Designing a minibinder for a Chitinophaga Immunity protein 50

A tyrosine on a strand of the target anchors the site, touching both a strand and a helix of the starting 81-residue minibinder. The target is Immunity protein 50 of a polymorphic toxin system from Chitinophaga, or possibly one domain of it. Nothing here comes from experiment: all structures and binding effects are computed predictions.

Target sequence: MSKEIIDKINSITKGLHFFEFSVLSYKKGILEIAGSKDMIYYRNIKIIFRDVYAIIGTLEWKIIPDELCVDVIPYEDAKDLTSGYWFYSDLSVFKFNCDDTLPTYIIAKTIELEEQLLAQYELE

Starting binder: MKKRKLWLYLRYDRETGINYLAIEDIKTGKGALFEVDRDKAFEFLDLLANGKIKTFEEAIKKLEEYANKELSIERIEEIER

Predicted complex (target, then binder):
Amino acid sequence: MSKEIIDKINSITKGLHFFEFSVLSYKKGILEIAGSKDMIYYRNIKIIFRDVYAIIGTLEWKIIPDELCVDVIPYEDAKDLTSGYWFYSDLSVFKFNCDDTLPTYIIAKTIELEEQLLAQYELE
Amino acid sequence: MKKRKLWLYLRYDRETGINYLAIEDIKTGKGALFEVDRDKAFEFLDLLANGKIKTFEEAIKKLEEYANKELSIERIEEIER
């Protein structure tokens, strides 16, 4: 399930020279992140994380061209991020590769994707 | 521009219900770590996301108001490495 969403996000950003993510909100354990080719004029996608355990990084970042923009990484690669945090089997670690800063990590139960603004721009 | 990106660390302790929230100014390396209740962590992130807090100094002032207590600066350095 998460793999399908991760693959779709990466396919949307594939081949782009510029794509930016920005945190929209964090309420009641739900983190919303916008993704856009140009945040001033567009919002191409929204990523939704539920049951968020940790948010580590900046509130906005850019993709690295020709690399995957997001992946799920093993617990062993992430456990040192919080120094001594417990492993929870219902959580996944989502790593965003960031061109202009350190990676951003979201540790959460689920990831969802909304492709709202891409549909509008594809019609034109 | 001196108001560069802020680095955020926010972790929810499932056993205690407490969030550990650190903010660092990426340009200067200055930072602080706080213990906050979950509802206050939500309010703080909302202010950041909506641009109502823009600088490290504004963020720290708000966290000093919101948090239960400030924790050791040494913990921020551990998070960064």

That tyrosine is target Y26. Beside it, the binder's first strand pairs with a target strand through backbone hydrogen bonds, from binder L8, L10 and Y12 to target G57, I55 and Y53 respectively. The binder's first helix lies over target V23, Y26 to K28, and L59. All mutations below are in the binder.

Round 1 tries L33Y/D46S/I79F. L33 in the third strand and D46 in the first helix have no stable contact with the target, while loop residue I79 grazes target L81. The predicted effect is positive. None of the new side chains engages the target consistently, so contacts do not explain the gain. All three are carried forward in the running best.

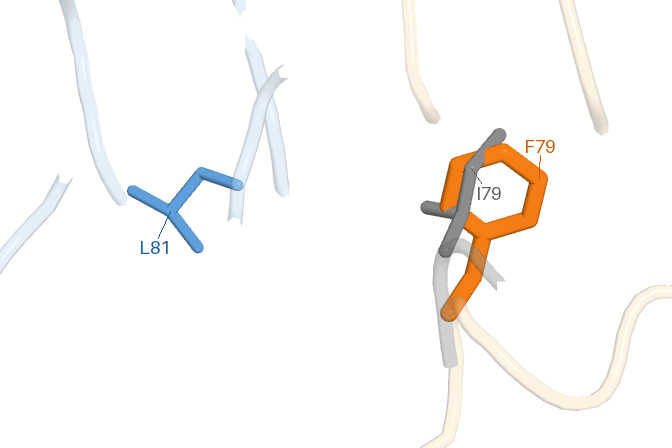
I79F near target L81, with the old side chain in gray, the new one in orange and target residues in blue. The close-ups each come from a single predicted structure, whose polar contacts are dashed; the discussion ignores those that don't recur across predictions.

Round 2 makes R38N/F42L in the first helix, where R38 brushes target G29 and F42 spreads across target Y26 to G29. The pair is predicted to be strongly deleterious. N38 has no lasting contact, L42 keeps only Y26, and binder A49 loses target V23. Leucine probably covers too little of the surface that the ring spans, though N38 may contribute.

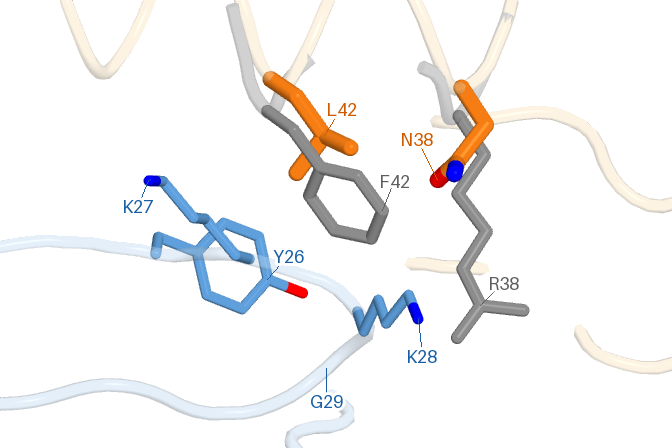
F42L and R38N with target Y26, K27, K28 and G29.

In round 3, L10H/R14A replaces the strand leucine resting against target Y26 and I55, and a loop arginine that touches target Y88 and L91 and forms a salt bridge with D90. The predicted effect is strongly negative, and no reliable binding arrangement emerges. A polar histidine plausibly suits the hydrophobic patch poorly, and alanine cannot form the salt bridge.

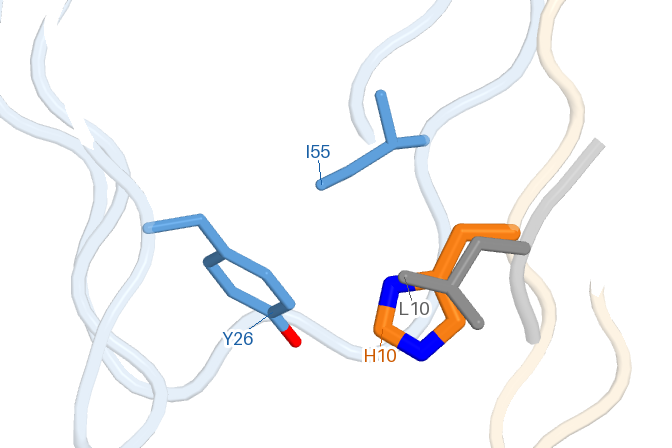
L10H beside target Y26 and I55.

Round 4 tests W7R/G17E. W7 lies against target I56 and G57, while G17 in the second strand makes no regular contact. The combination is predicted to be very harmful, leaving the binder's placement uncertain. Arginine may be a poor substitute for a broad ring on this nonpolar surface, but replacing the glycine could also strain the binder's fold.

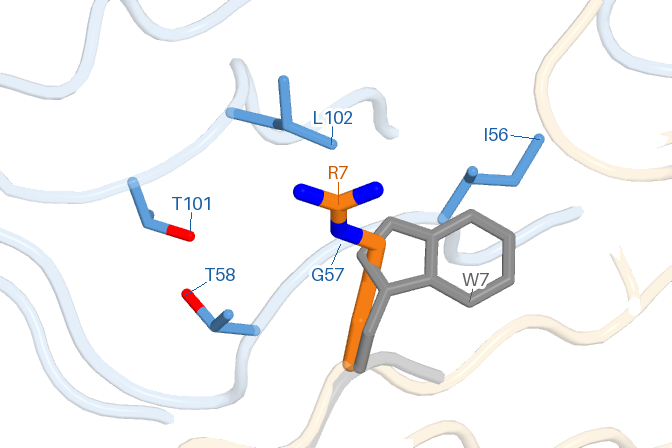
W7R with target I56, G57, T58, T101 and L102.

K5Y/W7R/A49D follows in round 5, changing W7 along with loop residue K5, which touches target T58, and helix residue A49, which touches target V23. Here the predicted effect is sharply negative, without a dependable model of the complex. Both W7R variants fare badly, which suggests that the tryptophan matters without isolating it. An aspartate against valine could also be costly.

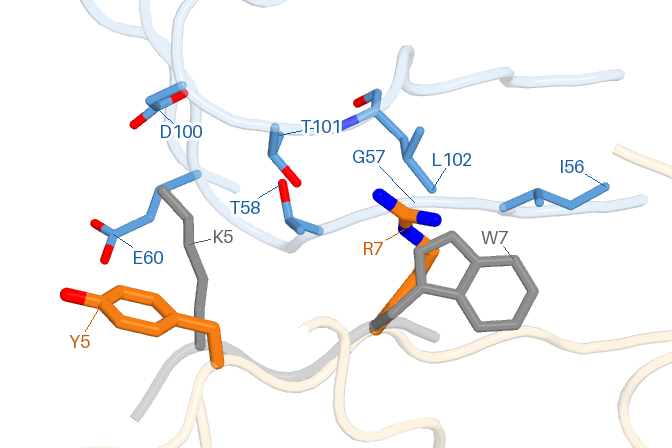
W7R and K5Y with target I56 to T58, E60 and D100 to L102.

Round 6 introduces F42Y/L48Y, altering the helix residues that cover target Y26 to G29 and target L59, respectively. This is predicted to be highly deleterious. The binder moves: Y42 has no consistent partner, Y48 meets target Y121 instead, and binder A49 leaves target V23. The added hydroxyl at 42 or the extra bulk at 48 may prevent the helix from seating as before.

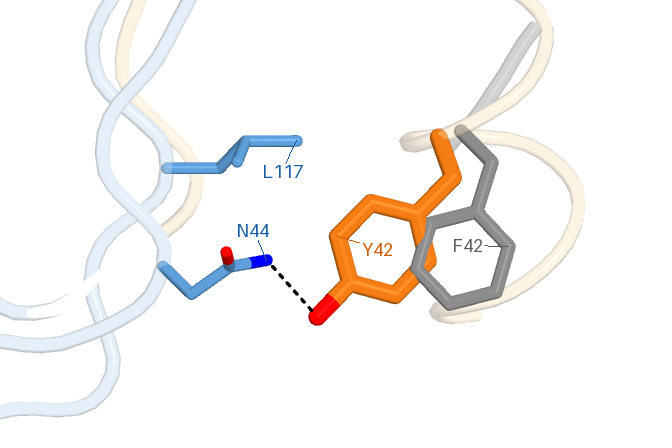
F42Y with target N44 and L117.

Round 7 pairs R11M/I26Y. Strand residue R11 lies along target Y53, T82 and Y85, and loop residue I26 just reaches target T58. The predicted effect is negative and large. M11 keeps Y53 and T82 and exchanges Y85 for A54, while the binder's new Y26 skims target T101 and L102. These modest differences do not readily explain so large a drop.

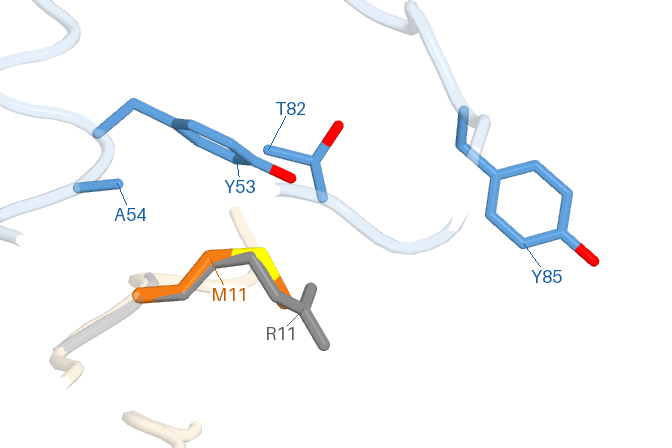
R11M among target Y53, A54, T82 and Y85.

Round 8 combines L6Y/F42L/E80Y. Strand residue L6 lightly touches target G57 and T58, F42 covers target Y26 to G29, and loop residue E80 grazes target L102. The set is predicted to be very harmful, and the complex cannot be modelled with confidence. F42L is a reasonable suspect given round 2, although either new tyrosine could add to the cost.

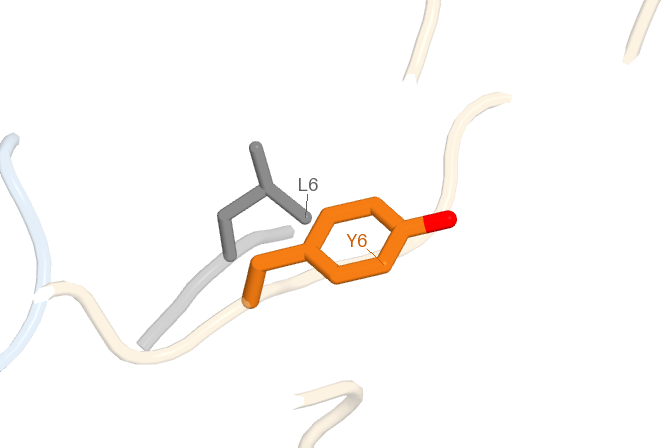
L6Y, with no target residue close enough to be drawn.

With R11I/R14K, round 9 replaces the arginine against target Y53, T82 and Y85 and the one bridging to target D90. The predicted effect is heavily negative, with no trustworthy placement of the binder. Lysine preserves the charge at 14, so charge there is not enough to sustain this variant. Isoleucine's short, branched side chain may lack the reach needed at 11.

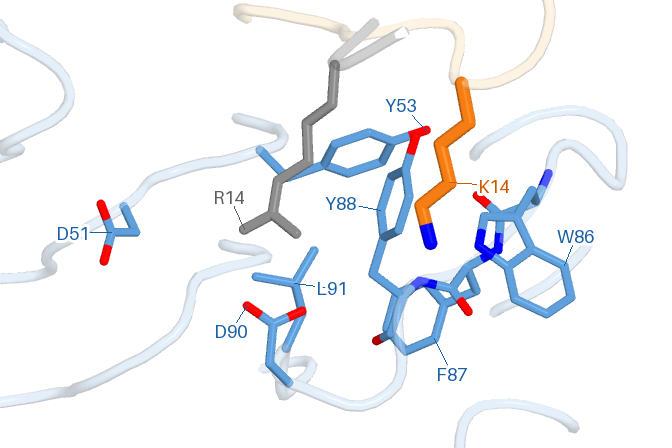
R14K with target D51, Y53, W86 to Y88, D90 and L91.

Round 10 applies Y9H/Y12F to the pairing strand, where Y9 touches target I56 and Y12 bonds to the backbone of target Y53. The mutations are predicted to be strongly deleterious. H9 keeps I56 and hydrogen-bonds to the target L81 backbone, and F12 keeps the pairing while touching target V52 and Y53. Binder L8 gains target L59, and R14 a salt bridge with target D51. However, binder L10 loses target Y26, and F42 loses target K27 and K28. Those losses may outweigh the new contacts.

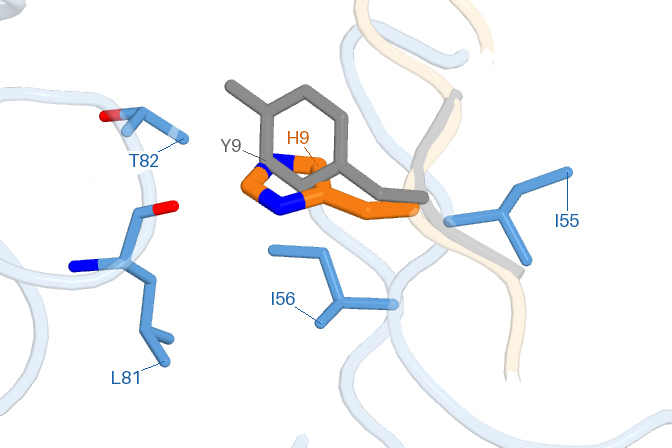
Y9H with target I55, I56, L81 and T82.

Round 11 changes the binder's tail with E80V/R81E; both original residues only brush target L102. The predicted effect is negative, though milder than the preceding losses. Neither replacement holds a contact with the target, and such faint original contacts offer little explanation.

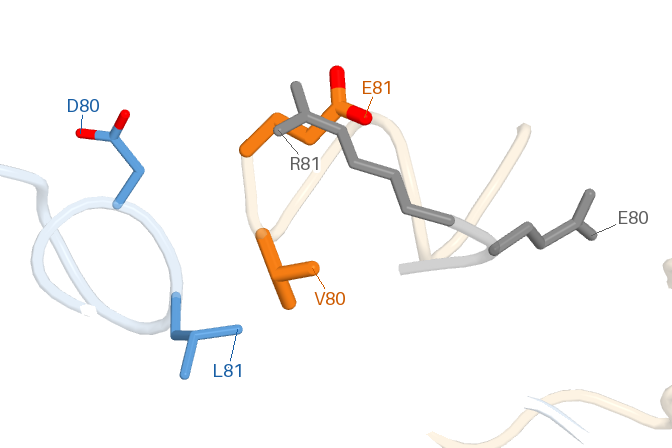
E80V and R81E with target D80 and L81.

In round 12, L8F/R14E alters a strand residue bonded to the backbone of target G57 and reverses the charge facing target D90. The variant is predicted to be severely harmful and yields no convincing complex. Glutamate would be expected to repel D90, and phenylalanine may crowd the strand pairing.

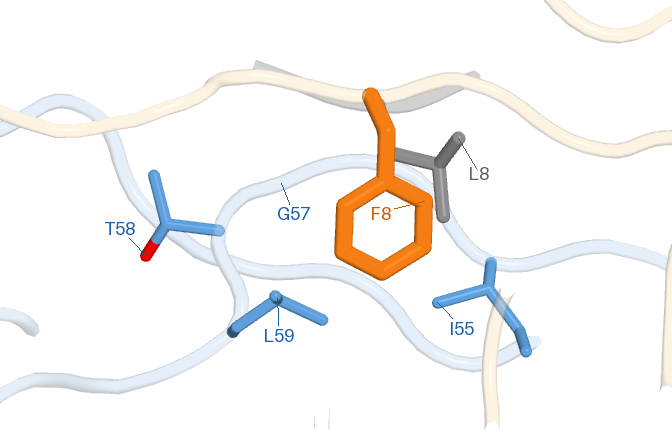
L8F beside target I55, G57, T58 and L59.

Round 13 tries Y12H/L45Q. Y12 pairs with target Y53, and helix residue L45 sits against target Y26 and L59. The predicted effect is strongly negative, and the binding geometry is unresolved. Histidine can still make backbone bonds, so a polar amide in the hydrophobic contact at 45 is a plausible cause, though unproven.

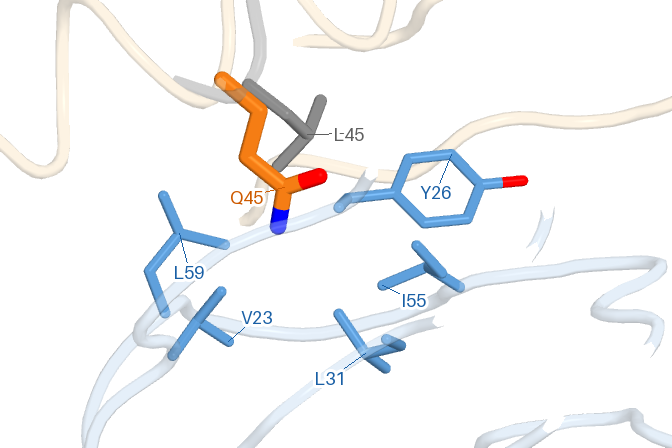
L45Q among target V23, Y26, L31, I55 and L59.

Y12L/R14K/L45H, in round 14, revisits the residues facing target Y53, D90, and Y26 with L59, respectively. Together they are predicted to be highly deleterious, again without a credible arrangement. As with glutamine, a polar group at 45 may fit badly, but both variants also remove Y12.

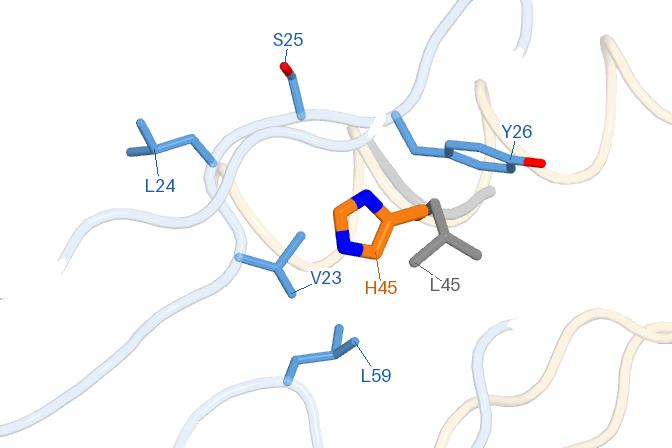
L45H with target V23 to Y26 and L59.

Round 15 makes L10F/Y12A/L48F. L10 touches target Y26 and I55, Y12 pairs with target Y53, and L48 touches target L59. The predicted effect is steeply negative, and the binder finds no well-defined position. Phenylalanine may be too bulky for either leucine site, while alanine removes a ring and favors strands less.

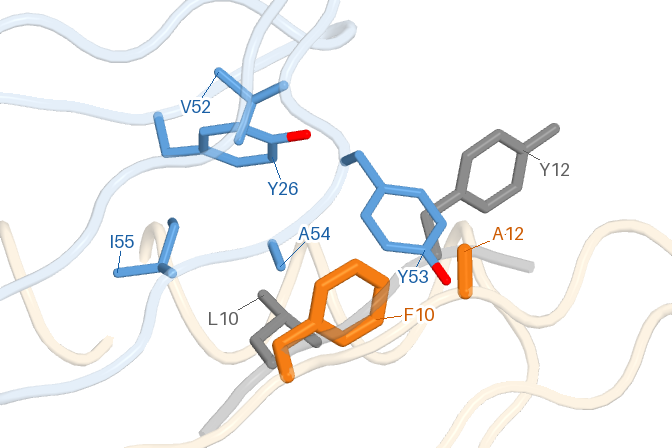
L10F and Y12A with target Y26 and V52 to I55.

Round 16 tests R38D/K40Q in the first helix, where R38 grazes target G29 and K40 has no persistent contact. The pair is predicted to be beneficial. D38 rests against target K27 and hydrogen-bonds to the K28 backbone, while Q40 stays uninvolved. The binder settles differently, with W7 gaining target L102 and Y12 gaining target K28 and G29. Binder R11 loses target T82, and R14 loses target Y88 and its D90 salt bridge, so that bridge appears dispensable here. An acid likely suits the lysine-bearing patch better than arginine, although K40Q also removes positive charge and may share the credit. Both are kept.

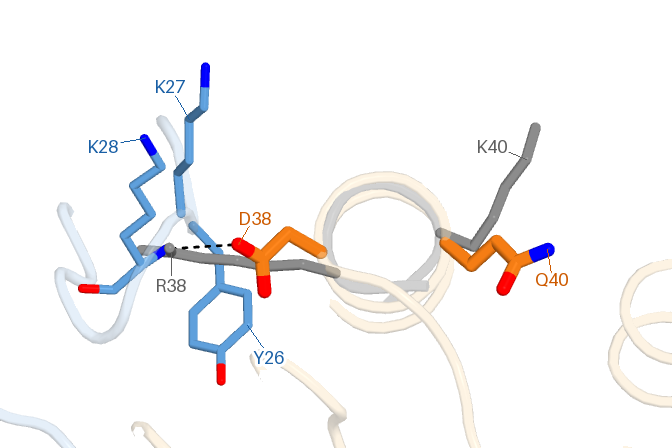
R38D and K40Q with target Y26, K27 and K28.

The overall best design carries L33Y/R38D/K40Q/D46S/I79F. It is predicted to improve on the start, and its interface is modelled with confidence.

Final binder: MKKRKLWLYLRYDRETGINYLAIEDIKTGKGAYFEVDDDQAFEFLSLLANGKIKTFEEAIKKLEEYANKELSIERIEEFER

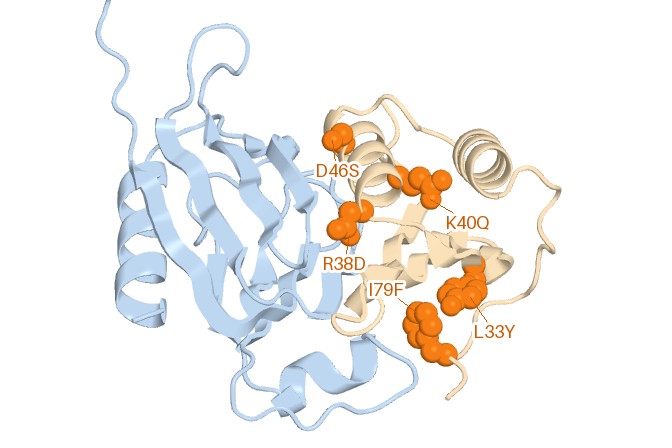
The final complex, with the target in pale blue, the binder in pale orange and side chains that differ from the start as orange spheres.

For this target, the predictions favor a strand whose backbone pairs with target G57, I55 and Y53 through binder positions 8, 10 and 12, next to a helix covering target Y26. They favor leucine at binder 10 and 45 against target Y26 and I55, with L8, L45 and L48 gathered around target L59. Binder A41 and a hydrogen bond from N19 also engage Y26, while R4 bonds to target E60.

Aromatic side chains are favored around this core: binder W7 over target I56 to T58, L102 and Y105; Y9 against I56 and T82; Y12 by K28 and G29; and F42, which finally spans V23 to Y26. Arginine remains preferred at binder 11, along target Y53, and aspartate appears to suit binder 38, beside target K27 and K28.

The predictions argue against polar or charged groups at binder 7, 10 and 45, larger rings at 8, 10 and 48, and even conservative swaps at 9, 12 and 42. Since every round changes several residues, these preferences are inferences from combinations, and none is established for a single position.